Engineer: The target is ribonuclease VapC from a Gemmatimonadota bacterium: MTMVDEILFADTNVFLAATDRSRKHHAEARELLQAAGGGKAVLAVSGQIIREYLVVATRPVEVNGLGLAVEDALKNIDVFTRPPFLFCEESERVSRRLRDLVQTHRLTGKRVHDGNIVATMLAEGIDRLITENAGDFASFKEIEAIGLAFMRL
The starting minibinder is: NYLSPEELLRRLREGNRELTKKKTPEQVRDFEEVFKKLIKEVKKVLERDGKLTKEQAQEVGNKVYDEVIEDRKLKRASVLLYYMMVKIVLNP

Folding the sequences together gives this model.
Amino acid sequence: MTMVDEILFADTNVFLAATDRSRKHHAEARELLQAAGGGKAVLAVSGQIIREYLVVATRPVEVNGLGLAVEDALKNIDVFTRPPFLFCEESERVSRRLRDLVQTHRLTGKRVHDGNIVATMLAEGIDRLITENAGDFASFKEIEAIGLAFMRL
Amino acid sequence: NYLSPEELLRRLREGNRELTKKKTPEQVRDFEEVFKKLIKEVKKVLERDGKLTKEQAQEVGNKVYDEVIEDRKLKRASVLLYYMMVKIVLNP
């Protein structure tokens, strides 16, 4: 933990949990974001995470969204896309890694989105993912998925 | 509460070396380019105020980030150097 790169990729649901006080893991998500602001970890995010966040954040509460005004959702992603957050590019390099992961893991349907998170991580040399649903990533042996409830910094 | 200017600069140089010791020569050059910008801005603050607070470190880090945001490799270096600097300031 001295000056070693401690970079943790944060799944979309981490940011949603940090935003929505009613989420089961709201407190854990807030603590994680505060730890990044306090210089205890570097959190990585990508354009995919931002797009997914915006979709759910602005969706009406009646259909399982957060019901945020566009302006409020945009203020939040401004925070998530600047230091101390590391923004990972959506590049051809990521796309090539995704193709390999789809072939290796036989990814279909919505699972391809999970694969793209892993591809982004691998393209940036990040091997740890923080998520509410670590089980969804269990088959990806290339990374370690850590549940919000079990993370310690 | 605050590192002396000399001790702060020393720790920033050591932190940059730590961040780069396992990197390729090309990556090291990227870090050195960004680090030069960072140190220039830090020295301005130290000359003006004699210290670097967390808030000033964040302002300096954001200024350097904005200068390099269009270059993916320099941008990445700037985020890691930002993190290193804030960590040093918070743990004198």
């Amino acid at each position: 933990m001295t000056m070693v790169d401690e970079i943790l990729f944060a799944d979309t649901n981490v940011f949603l949990a940090a935003t929505d006080r009613s989420r089961k893991h709201h407190a854990e998500a807030r603590e994680l974001l505060q730890a990044a602001g306090g210089g205890k970890a570097v959190l990585a995010v990508s354009g995919q995470i931002i797009r997914e966040y915006l979709v759910v954040a602005t969706r009406p509460v009646e259909v399982n969204g957060l019901g945020l005004a566009v302006e409020d959702a945009l203020k939040n992603i401004d925070v998530f896309t600047r230091p101390p957050f590391l923004f990972c590019e959506e590049s051809e390099r990521v796309s090539r890694r995704l193709r390999d992961l789809v072939q290796t893991h036989r990814l279909t349907g919505k699972r391809v989105h999970d694969g793209n998170i892993v591809a982004t991580m691998l393209a940036e040399g990040i091997d740890r993912l923080i998520t509410e649903n670590a089980g969804d990533f269990a088959s990806f042996k290339e990374i370690e998925a850590i549940g919000l409830a079990f993370m310690r910094l | 509460n605050y590192l002396s200017p000399e001790e702060l600069l020393r720790r920033l140089r050591e932190g940059n070396r730590e961040l780069t010791k396992k990197k390729t020569p090309e990556q090291v050059r990227d870090f050195e380019e960004v680090f030069k910008k960072l140190i220039k801005e830090v020295k301005k603050v130290l000359e003006r105020d004699g210290k670097l607070t967390k808030e000033q470190a964040q302002e300096v880090g954001n200024k350097v980030y904005d200068e390099v945001i269009e270059d993916r490799k320099l941008k990445r270096a700037s985020v890691l150097l930002y993190y290193m600097m804030v960590k040093i300031v918070l743990n004198p």

Analyst: Every structure and outcome here is computed, and no affinity is measured.

Engineer: What does N62I do, in the binder's third helix?

Analyst: Predicted binding is about the same. Isoleucine loses Asn62's hydrogen bond to the target's Arg82, while binder Tyr83 gains one to the backbone of target Pro84, perhaps compensating. The starting design remains the running best.

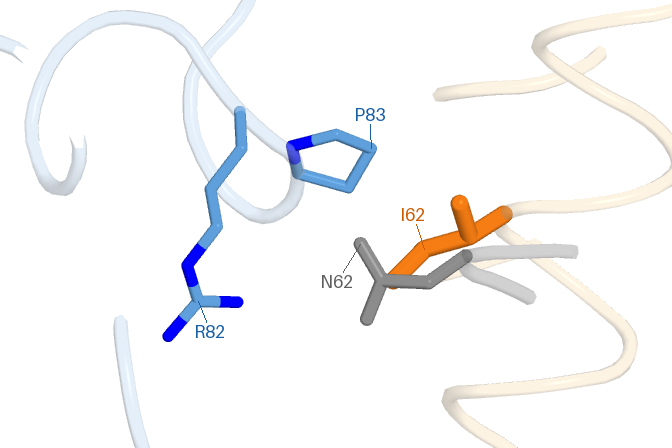
N62I with target Arg82 and Pro83, showing the old side chain in gray, the new in orange and target residues in blue. Here and below, any dashes link polar atoms that lie close in one sampled model; the text goes by what most predictions agree on, which may be fewer bonds.

Engineer: And Y82L, in the fourth helix?

Analyst: It ranks about level and isn't kept. Tyrosine rests against target Pro83 and Pro84, whereas leucine only grazes Pro83. Binder Asn62 and Lys87 also lose contacts, though a new hydrogen bond from Lys54 to target Gly37's backbone may offset this.

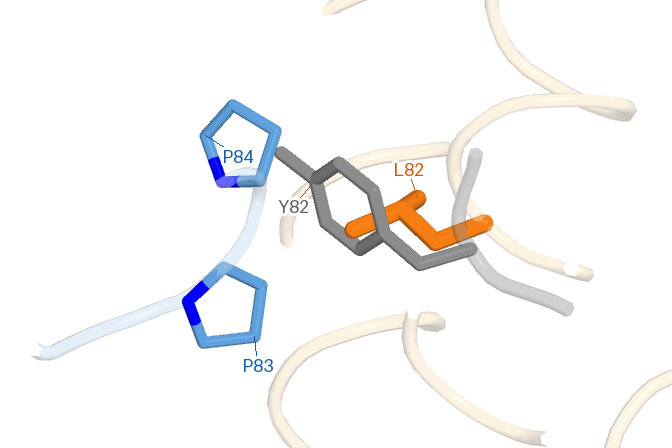
Y82L with target Pro83 and Pro84.

Engineer: What about E18Y, in the first helix?

Analyst: A predicted loss, so Glu18 stays. It has no lasting hold on the target, and the variant cannot be placed reliably, so contacts don't explain this.

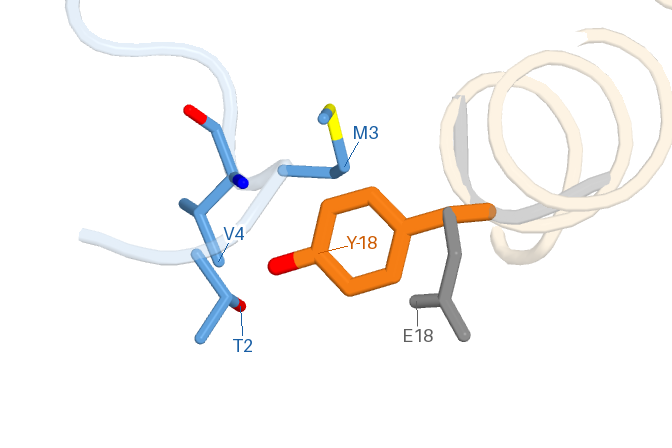
E18Y laid onto the earlier pose, with target Thr2, Met3 and Val4.

Engineer: R76H, in the fourth helix?

Analyst: Predicted binding is weaker, and the swap is dropped. Arg76 lies against target Leu86 and holds target Glu124 through a salt bridge and a backbone hydrogen bond. The variant's placement is uncertain, but histidine, shorter and mostly neutral, probably cannot do both jobs.

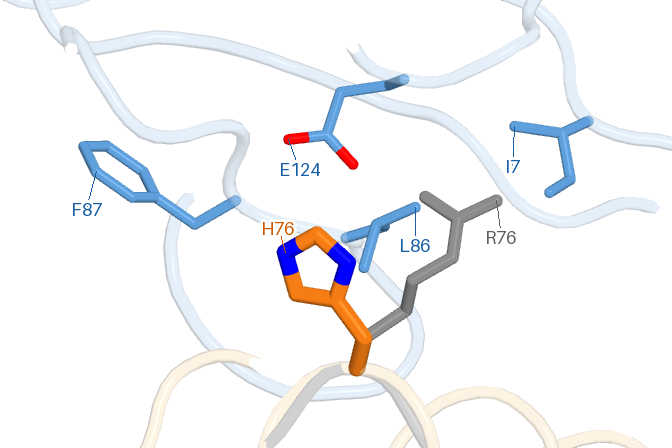
R76H laid onto the earlier pose, with target Ile7, Leu86, Phe87 and Glu124.

Engineer: Y83D, along the same helix?

Analyst: Computed binding goes up, making this the running best. Tyrosine covers target Gly39 through Val42, while aspartate meets Val4, Gly39 and Val42. Binder Lys87 also leaves target Met3. A smaller side chain may let the helix sit more comfortably here.

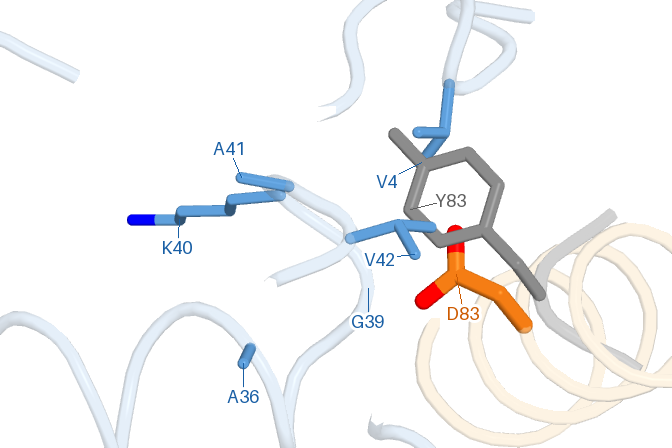
Y83D with target Val4, Ala36 and Gly39 through Val42.

Engineer: How do L19V, K87S and I88V fare together?

Analyst: They are expected to enhance affinity, and all carry forward. Binder position 19 loses its faint touch on target Val4, position 88 leaves Met1, and position 87 trades Thr2 for a brush with Gly38 and Gly39. Binder Asp83 now hydrogen-bonds to both glycines' backbones. Less bulk may allow a closer approach, but no single swap can be credited.

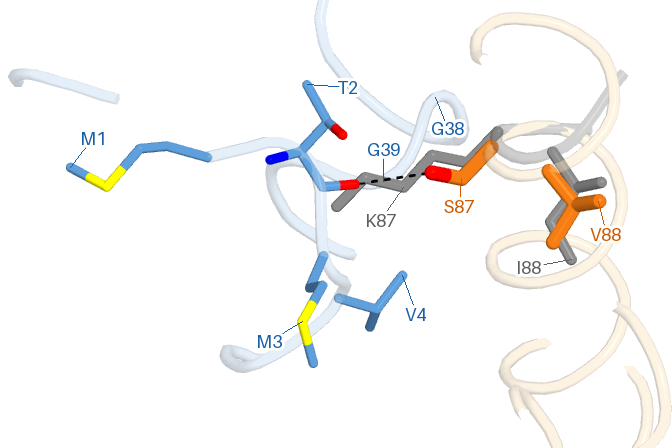
K87S and I88V with target Met1 through Val4, Gly38 and Gly39.

Engineer: What happens with D83S?

Analyst: A predicted gain, and it becomes the running best. Serine gives up aspartate's hydrogen bonds and its contacts with target Gly37 and Val42, touching Val4 instead. Meanwhile, binder Val79 gains target Val42 and Pro84, and binder Val86 reaches Gly38. From tyrosine to aspartate to serine, shrinking this position seems to help the helix settle.

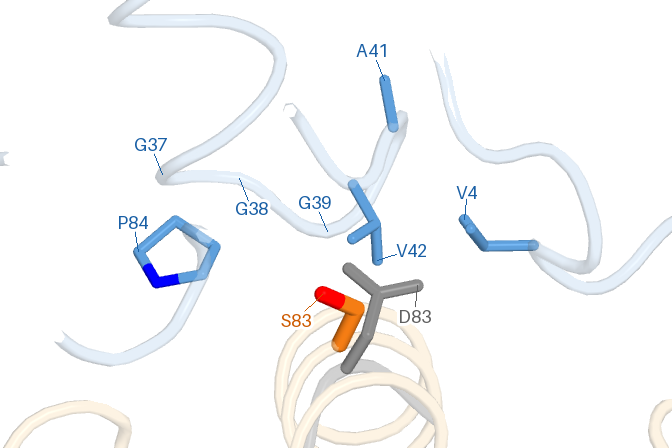
D83S with target Val4, Gly37 through Gly39, Ala41, Val42 and Pro84.

Engineer: And I69K, in the loop before that helix?

Analyst: It ranks better and carries forward. Isoleucine has no persistent contact, and lysine sits near the target's Arg82, where like charges should repel. Binder Ser83 gains contact with target Gly39, but the local chemistry doesn't explain the improvement.

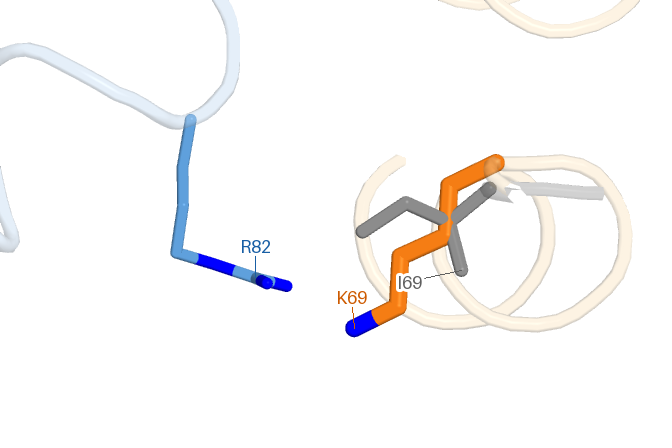
I69K with target Arg82.

Engineer: What does K69A do there?

Analyst: Predicted binding hardly changes, so Lys69 stays. Alanine removes the charge near target Arg82, while binder Asn62 and Tyr65 lose hydrogen bonds and Gln58 gains one. The charge therefore looks dispensable, and losing isoleucine may be what matters in the previous round.

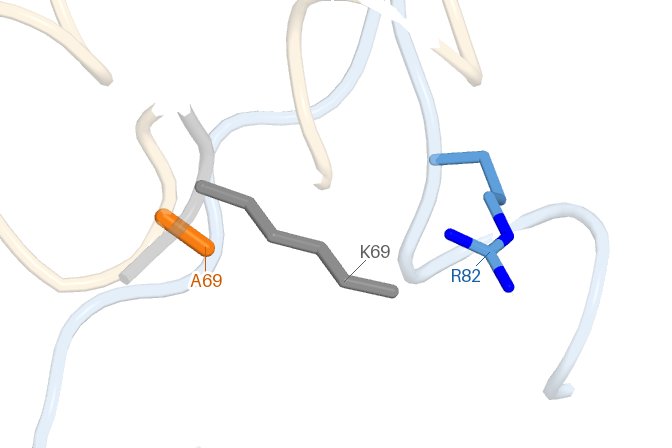
K69A with target Arg82.

Engineer: V19L, Q27E and K54V together?

Analyst: They rank about the same and aren't kept. Leu19 leans on target Asp5, where valine skims Met3 and Val4. Binder position 27 stays off the target, and position 54 loses a glancing contact with target Gly37. All three look peripheral.

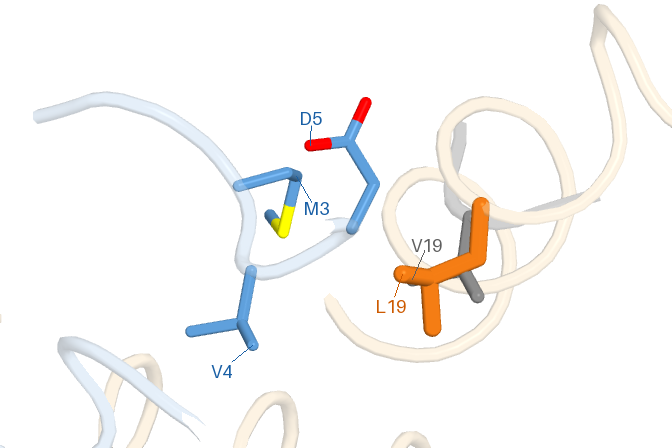
V19L with target Met3, Val4 and Asp5.

Engineer: How about R11A, E18Y and V79E?

Analyst: A large predicted loss, so they are discarded. Position 11 still just brushes target Met1, and Tyr18 keeps Met3 while adding a hydrogen bond to Asp5. Glu79 keeps target Leu86 and bonds to Phe87's backbone, but loses Val42 and Pro84. Binder Arg72 and Arg76 each lose a link to target Glu124. Charge on a hydrophobic patch is a plausible cause, though E18Y also ranks worse alone in an earlier design.

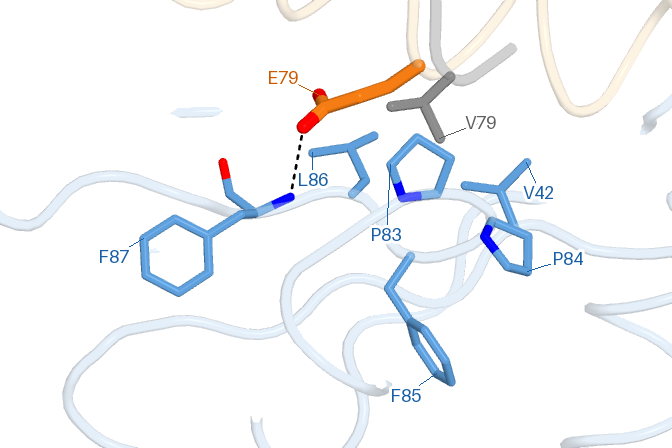
V79E with target Val42 and Pro83 through Phe87.

Engineer: K54V by itself, in the third helix?

Analyst: Computed binding holds steady, as does the running best. Lysine's fleeting touch on target Gly37 disappears, apparently at little cost.

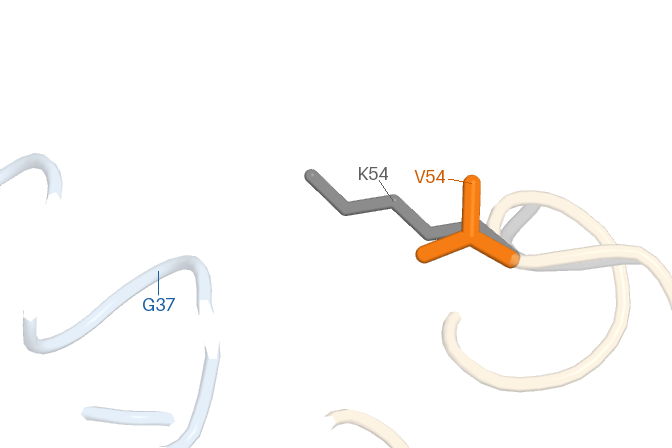
K54V with target Gly37.

Engineer: G15I, K69W and M84I?

Analyst: Predicted binding is far weaker, and none is kept. Light contact at position 15 shifts from target Met3 to Met1, and Ile84 presses on Val4 where methionine grazes Met3. Trp69 leaves target Arg82 without finding a partner, and binder Tyr65 loses that arginine too. Added bulk or branching may disturb the fit, but the swaps can't be separated.

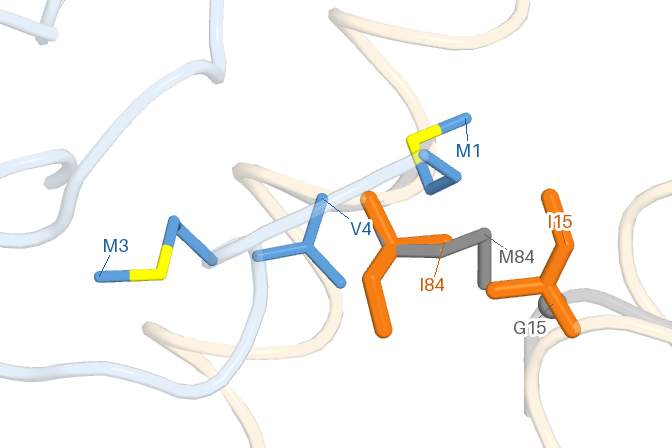
M84I and G15I with target Met1, Met3 and Val4.

Engineer: N62P, V86A and L90M?

Analyst: Computed binding goes down sharply, so they are set aside. Pro62 loses the hydrogen bond to target Arg82, and Ala86 and Met90 only skim Gly38, where valine and leucine sit snugly. Binder Tyr65 and Arg76 lose contacts too. Proline may distort the third helix, though looser packing could also contribute.

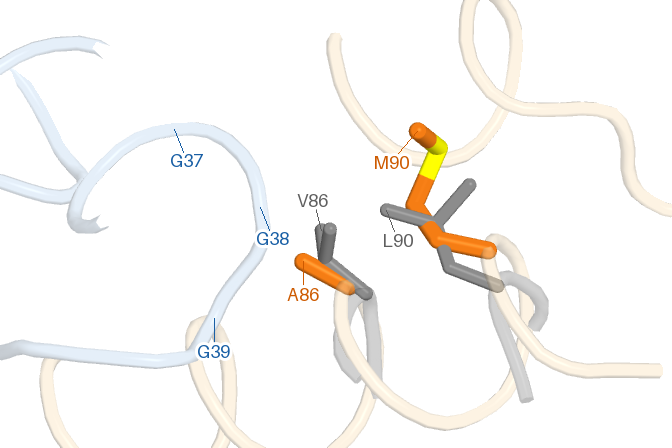
V86A and L90M with target Gly37, Gly38 and Gly39.

Engineer: And V19H, in the first helix?

Analyst: Predicted affinity is essentially unchanged, so Val19 stays. Histidine replaces light contacts with target Met3 and Val4 by a hydrogen bond to Val4's backbone, with no evident benefit.

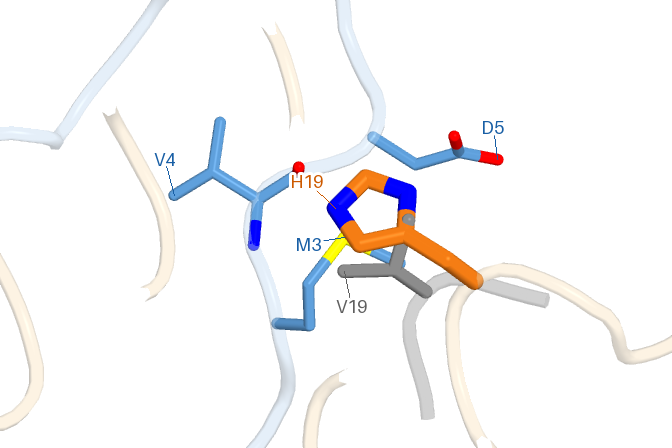
V19H with target Met3, Val4 and Asp5.

Engineer: Which design comes out best overall?

Analyst: The one from round eight, carrying L19V, I69K, Y83S, K87S and I88V. It ranks far better than the start, with a confidently predicted interface: NYLSPEELLRRLREGNREVTKKKTPEQVRDFEEVFKKLIKEVKKVLERDGKLTKEQAQEVGNKVYDEVKEDRKLKRASVLLYSMMVSVVLNP

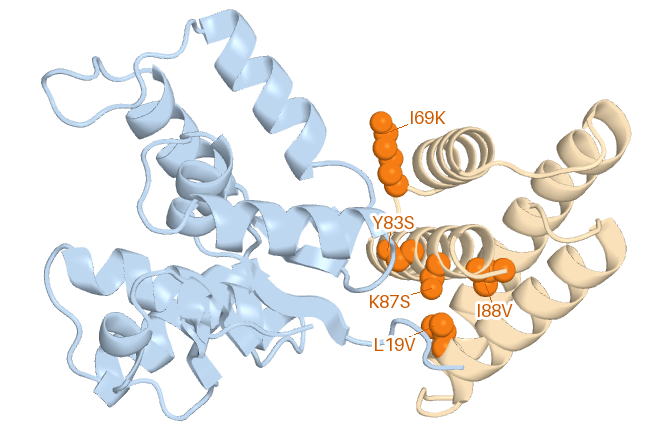
The final complex, with the target pale blue, the binder pale orange and side chains differing from the start as orange spheres.

Engineer: What does this target want from a binder?

Analyst: The predictions favor a close-fitting fourth helix. Binder Val79 and Leu80 supply hydrophobic side chains for target Ile7, Val42, Pro84 and Leu86. Long, positive side chains at 72, 75 and 76 pair with target Glu89 and Glu124. By target Gly38 and Gly39, small serine is favored at binder position 83, with Ser87, Val86 and Leu90 completing the fit. Binder Tyr65 and Asp66 hold target Arg82 through packing and a salt bridge, while positions 19, 54 and 82 tolerate the swaps tried.

The predictions disfavor bulk at binder position 83, histidine at 76 and tyrosine at 18. Charge at 79, proline at 62 and large hydrophobic residues at 69 also look risky, though that evidence is indirect or comes from combined swaps.